Mutating a helical minibinder against a YCII-related protein

The target is a YCII-related domain-containing protein from Gammaproteobacteria: MFLINMTFVKELSEVDLFTIEHREYMAKQYEKGNMLFGGRKVPREGGIIVSKHDTLDDLMQVLENDPFIINKVATFDVVEFEPIMRAEQLQGLI

The starting minibinder has 85 residues: MTKKEIKKEFKELKKEVLKGEMPEIDREELLEVLSSILEKISNNPELAEEQLEKQLKLLKISAKRSKKRMKKKRKEKEKEKENNQ

Folding the sequences together gives this model.
């Protein structure tokens, strides 16, 4: 699994020129089932996404085509991890 | 479109989102983005109309899809009530 830490590098008024495009792009990734869940940081400085893409290279290709990344309003860091522990409601899902 | 006309279109879309039947999560996001763009237009007169027109189009599509999702949910609830009679 991958933890994606996306960080805004522009003001929100500039980021929000691309927010709907980003949401439409990411909705396709969630629909494919490779993005599992995600949300906005609190405060709104970026986003966190958990994915189960097969390889880092597959994930990197997806992230490099994100409207936020293409338009240079965000950067990202990726950490691969193995899920070991989970709450009962997530048993069999992750 | 001129920047004045574009700004007017964003304001009209914001009014539509405030009144529209859509999931509250979708409304909150659309209003947040619309407010950010309206602030950017007011503070940055050098913004390209082409980029603003693109965002206006995408926001209109997003609002329309959100209203369709709400309409679909109502129809599904009505079918469930009919099938349970």
């Amino acid at each position: 699994m991958f933890l994606i830490n996306m960080t805004f590098v522009k003001e929100l008024s500039e980021v929000d020129l691309f927010t709907i495009e980003h949401r439409e792009y990411m909705a396709k990734q969630y629909e494919k089932g490779n993005m599992l869940f995600g949300g906005r940081k609190v405060p709104r400085e970026g986003g966190i996404i958990v994915s189960k893409h097969d390889t880092l290279d597959d994930l990197m290709q997806v992230l490099e085509n994100d409207p936020f990344i293409i338009n240079k309003v965000a950067t990202f860091d990726v950490v691969e991890f193995e899920p070991i522990m989970r709450a009962e409601q997530l048993q069999g899902l992750i | 479109m001129t920047k004045k006309e574009i700004k007017k279109e964003f304001k009209e879309l914001k009014k539509e989102v405030l009144k529209g039947e859509m999931p509250e999560i979708d409304r909150e996001e659309l209003l947040e983005v619309l407010s950010s763009i309206l602030e950017k237009i007011s503070n940055n007169p050098e913004l390209a109309e082409e980029q603003l027109e693109k965002q206006l189009k995408l926001l209109k599509i997003s609002a329309k899809r959100s209203k369709k999702r709400m309409k679909k949910k109502r129809k599904e609830k009505e079918k469930e009530k009919e099938n349970n009679q």

The site is a mostly helical stretch of the target, where hydrophobic Leu17 and Ile20 lie among Ser13, Asp16, Thr19, Glu21, Arg23 and Glu24, with Arg40 on a nearby strand and Arg44 in a loop. All structures and binding changes here are computed, and none is confirmed by measurement. Each design is made from the parent sequence, meaning the best so far, and compared with it. The starting binder has no reliable pose on the target.

Is E29Y expected to enhance or reduce affinity? It is expected to reduce it. An aromatic ring replaces an acid on the binder's second helix, but neither version docks reliably, so contacts cannot explain the loss.

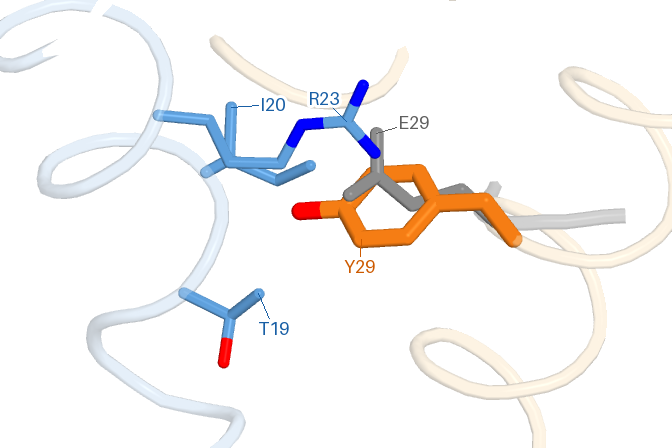
E29Y is shown near target Thr19, Ile20 and Arg23, with the old side chain gray, the new one orange and target residues blue. In every panel, a dashed line is a polar contact in that particular model; the text counts only contacts that most of the models share.

Do L30Y, V33R and S36I give the target a stronger partner? No, a weaker one is predicted. All three put larger side chains on the second helix. The pose stays uncertain, and no single mutation can be blamed.

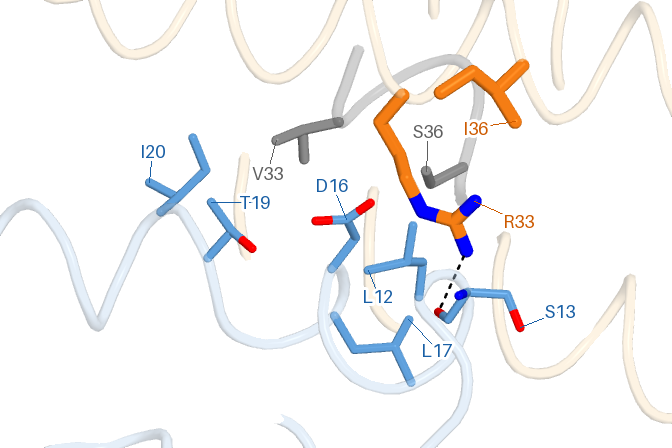
V33R and S36I are shown with target Ser13, Asp16, Leu17 and Ile20.

How does I41V affect complex formation? It is predicted to favour it, and Val41 enters the parent sequence. The binder now has a defined pose, although this second-helix valine makes no lasting contact with the target. Removing a methyl group may help the binder's own helices fit together.

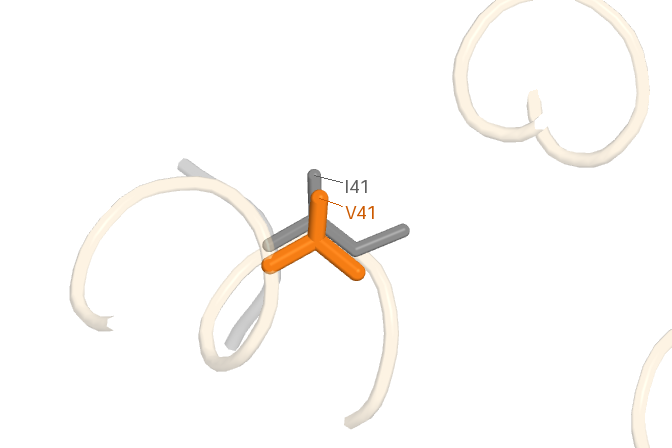
I41V is shown, with no target residue near enough to draw.

Would V33T make a stronger or weaker binder? Much weaker, by prediction. Val33, on the second helix, rests against target Asp16, Thr19 and Ile20, and with threonine the docking becomes uncertain. Exchanging a methyl for a hydroxyl may cost nonpolar packing that this parent cannot spare.

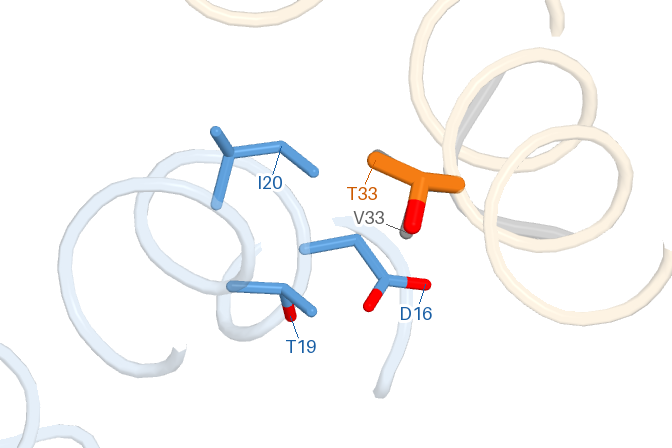
V33T is shown with target Asp16, Thr19 and Ile20.

Are V33I, I37V and E39R together favourable for binding? No, they are predicted to be very unfavourable, and no dependable pose remains. In the parent's second helix, Val33 sits in the interface, Ile37 grazes target Asp16 and Leu17, and Glu39 has no regular partner. Crowding at position 33 is one possibility, but the effects cannot be separated.

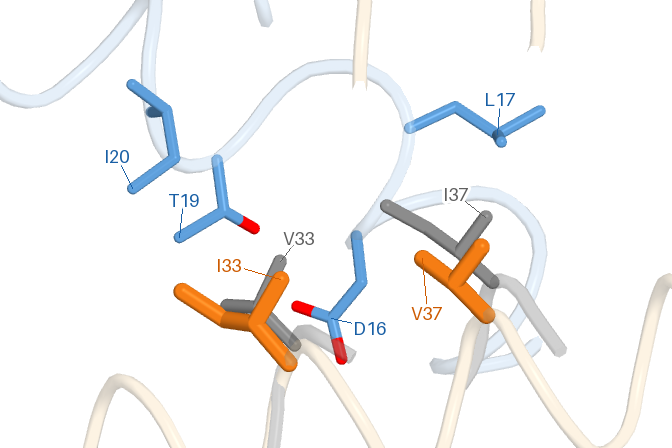
V33I and I37V are shown with target Asp16, Leu17, Thr19 and Ile20.

What is the expected outcome of L30I, S36T and Q55S? Probably much diminished binding. In the parent, Leu30 brushes target Ile20, Ser36 hydrogen-bonds to target Asp16, and Gln55 on the third helix hydrogen-bonds to the backbone of target Leu17. The mutant cannot be placed reliably. Serine may be too short to reach that backbone, or threonine's methyl may disturb the bond to the aspartate.

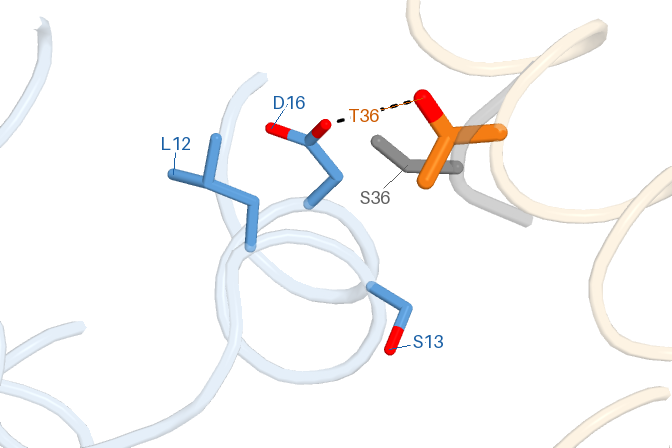
S36T is shown with target Leu12, Ser13 and Asp16.

Should E39L, Q55F and S62P enhance or reduce affinity? They are expected to reduce it sharply, and the docking is again unresolved. Glu39 has no lasting contact to lose, but phenylalanine cannot make Gln55's hydrogen bond to target Leu17. Proline may also kink the third helix where Ser62 lightly meets target Ile20.

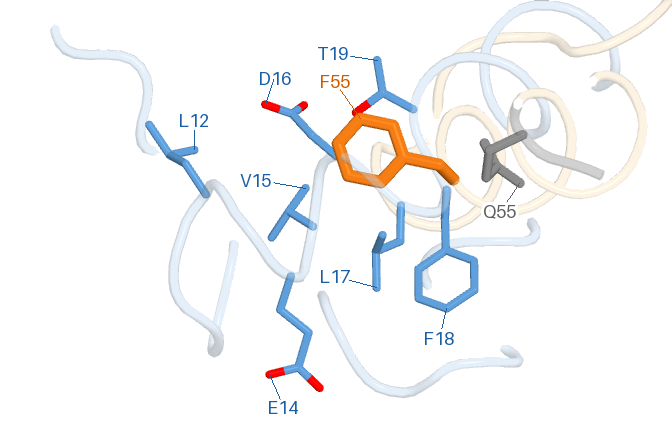
Q55F is laid onto the earlier design's pose, with target residues including Asp16, Leu17 and Phe18.

Does the target get a stronger partner from D26E, L30I and K40Y? Yes, a stronger one is predicted, and all three second-helix mutations are carried forward. Lys40 touches only target Ser13, whereas Tyr40 spreads over target Ser13, Glu14 and Leu17, and binder Glu39 now meets that serine too. Positions 26 and 30 give up faint contacts with target Arg23 and Ile20, respectively. The ring's broader coverage is a plausible cause, though K40Y is not tested alone.

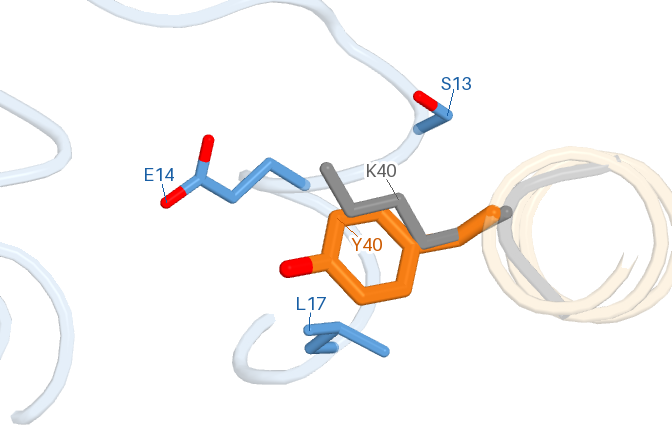
K40Y is shown with target Ser13, Glu14 and Leu17.

What does L58I do to complex formation? It is predicted to leave it about the same, so Leu58 stays. Either isomer lies against target Ile20 and Glu21 from the third helix, suggesting that both shapes fit. A salt bridge appears between binder Glu32 and target Arg44 without evident benefit.

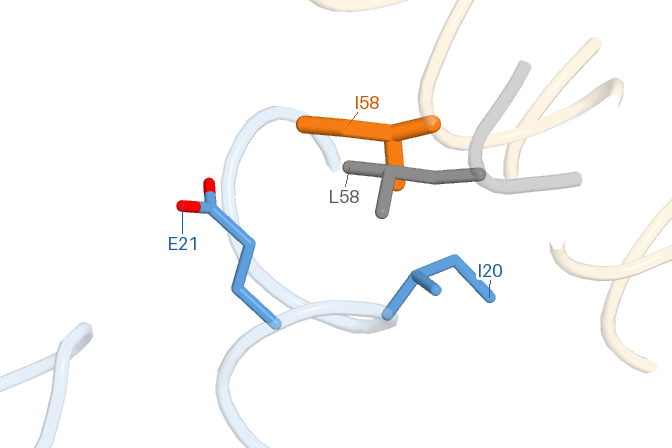
L58I is shown with target Ile20 and Glu21.

Is the binder stronger or weaker with I61K? Stronger, by prediction, and Lys61 joins the parent sequence. Neither residue at this third-helix position keeps contact with the target. Binder Glu32 gains a salt bridge to target Arg44, but the same bridge brings no gain with L58I. Lysine may simply suit a position outside the interface better than a hydrophobic residue does.

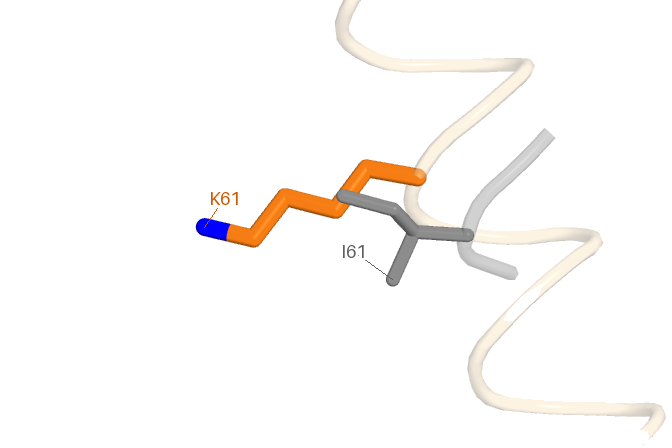
I61K is shown, with no target residue near enough to draw.

Is V33T a favourable change in this updated parent? No, it is predicted to be unfavourable. The binder stays docked, but Thr33 keeps only target Ile20, losing valine's contacts with target Asp16 and Thr19. Binder Ser62 also parts from target Ile20, so looser packing may account for the decline.

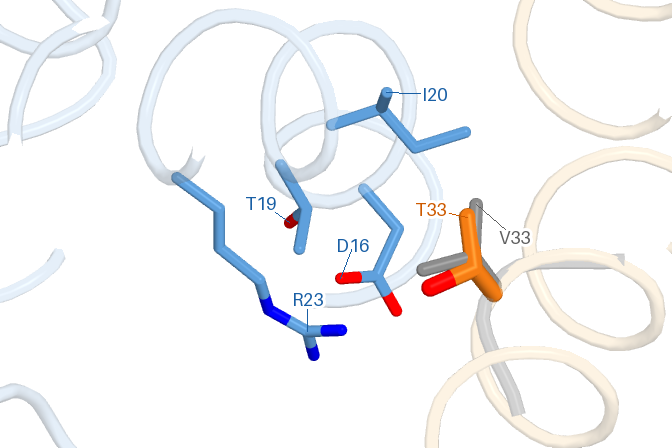
V33T is shown with target Asp16, Thr19, Ile20 and Arg23.

What outcome is expected from K73L? Probably unchanged binding, and Lys73 is retained. Neither lysine nor leucine engages the target from this far along the third helix, which may be why removing the charge matters little.

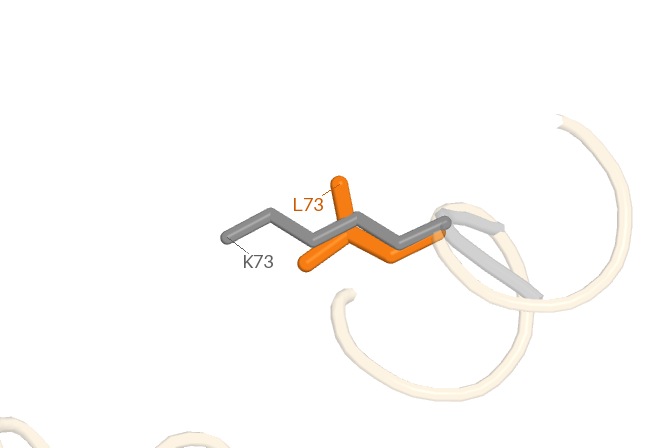
K73L is shown with the old binder laid onto the new pose and no target residue near enough to draw.

Are E26D, V33A and Y40K expected to enhance or reduce affinity? They are expected to reduce it greatly. The pose shifts, and Ala33 only skims target Ser13 and Asp16. Lys40 trades tyrosine's broad packing for a salt bridge to target Glu11 and a hydrogen bond to target Ser13, while Asp26 reaches target Ile20 and pairs with target Arg23. Binder Glu29 takes over from Glu32 in pairing with target Arg40, but approaches the like-charged target Asp16. The new polar contacts apparently fail to make up for the lost packing.

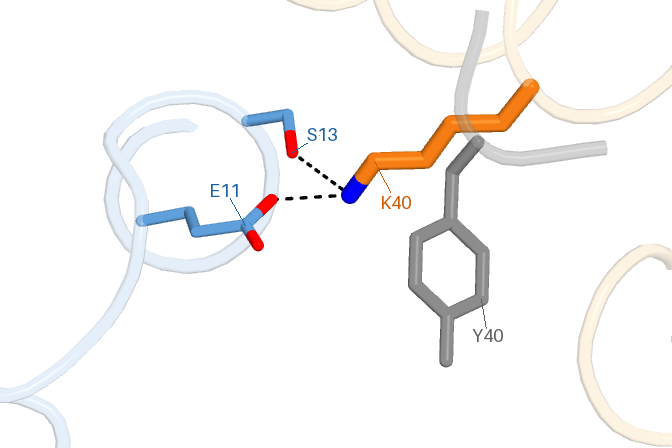
Y40K is shown with target Glu11 and Ser13, the old binder laid onto the new pose.

Would you call the design with V33T and L56K stronger or weaker? Much stronger, as modelled, and both mutations are kept. Thr33 now holds valine's contacts with target Asp16, Thr19 and Ile20, while position 56 on the third helix has no steady contact before or after. Binder Ile37 settles against target Asp16 and Leu17, and binder Glu26 pairs with target Arg23. In exchange, Glu29 loses its packing against target Arg23, Ser36 its contact with target Ser13, and Glu32 its bridge to target Arg44. Since V33T alone harms this same parent, Lys56 appears to make the difference, perhaps by changing how the helices sit. Its effect without Thr33 is unknown.

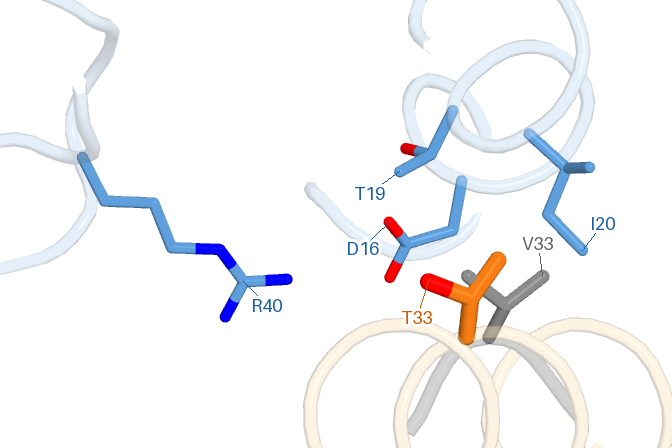
V33T is shown with target Asp16, Thr19, Ile20 and Arg40.

How does complex formation respond to K54W? It is predicted to be essentially unaffected, so Lys54 remains. This third-helix lysine hydrogen-bonds to the backbone of target Leu17 and both lies against and forms a salt bridge with target Glu21. Tryptophan keeps only the packing, and its larger surface may offset the lost polar bonds.

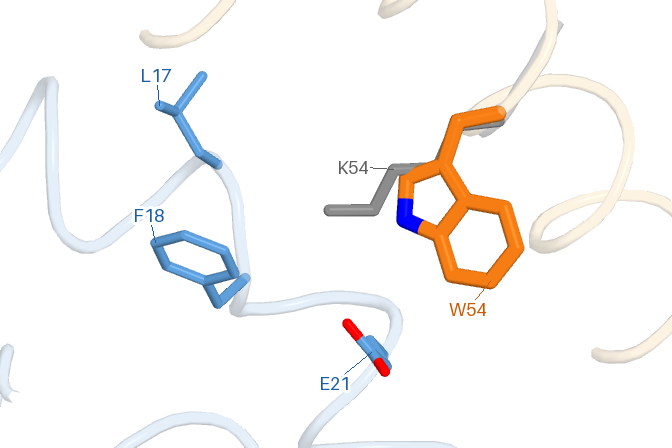
K54W is shown with target Leu17, Phe18 and Glu21.

Does S62N offer the target a stronger partner? No, an equivalent one is predicted, and Ser62 stays. Serine hydrogen-bonds to target Arg23 and Glu24, and asparagine only to the latter. Binder Glu26 gains a backbone hydrogen bond with target Arg23, while binder Arg65 leaves that arginine's like charge and pairs with target Glu31. These changes seem to cancel.

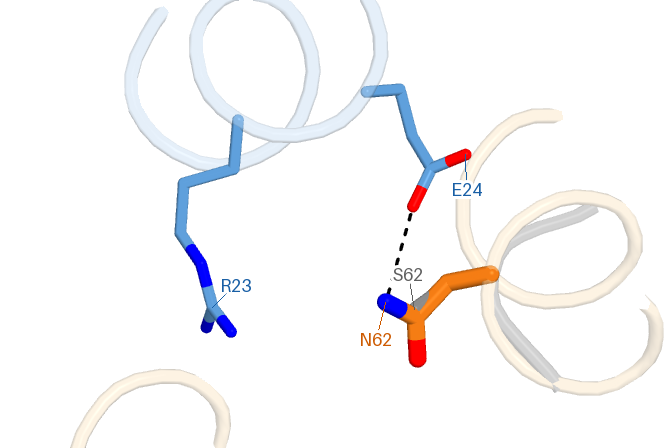
S62N is shown with target Arg23 and Glu24.

The best design carries D26E, L30I, V33T, K40Y, I41V, L56K and I61K. It has a confidently modelled interface and is predicted to bind far better than the start: MTKKEIKKEFKELKKEVLKGEMPEIEREEILETLSSILEYVSNNPELAEEQLEKQKKLLKKSAKRSKKRMKKKRKEKEKEKENNQ

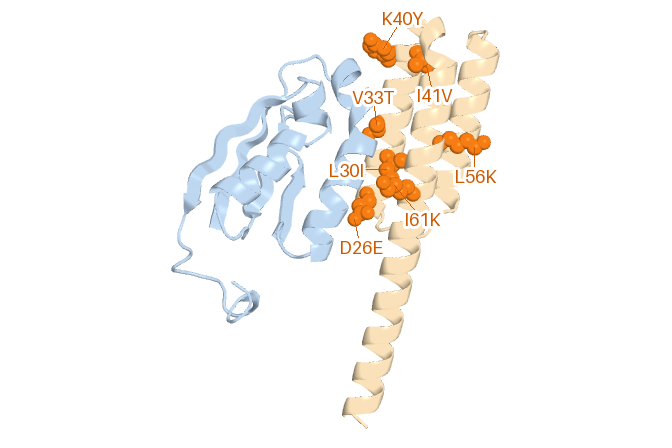
The final complex is shown with the target pale blue, the binder pale orange and side chains that differ from the start as orange spheres.

What does this target want from a binder? The predictions favour two helices enclosing target Leu17 and Ile20, using nonpolar Leu34, Ile37 and leucine or isoleucine at 58, with a broad ring such as tyrosine at 40. Binder position 33 suits a small branched side chain, either valine or, when Lys56 accompanies it, threonine. Around this centre, binder Ser36 bonds to target Asp16, Gln55 to the backbone of target Leu17, and serine or asparagine at 62 to target Glu24. Acids at binder positions 26, 29 and 32 meet target Arg23 and Arg40, while binder Lys54 and Arg65 meet target Glu21 and Glu24, though the charge at 54 is dispensable.

Away from the interface, the predictions favour Val41, Lys56 and Lys61 in the binder. They disfavour tyrosine at 29, along with designs that put alanine or larger residues than valine at 33, replace Ser36 or Gln55, or place proline at 62, although these last warnings come only from combined mutations.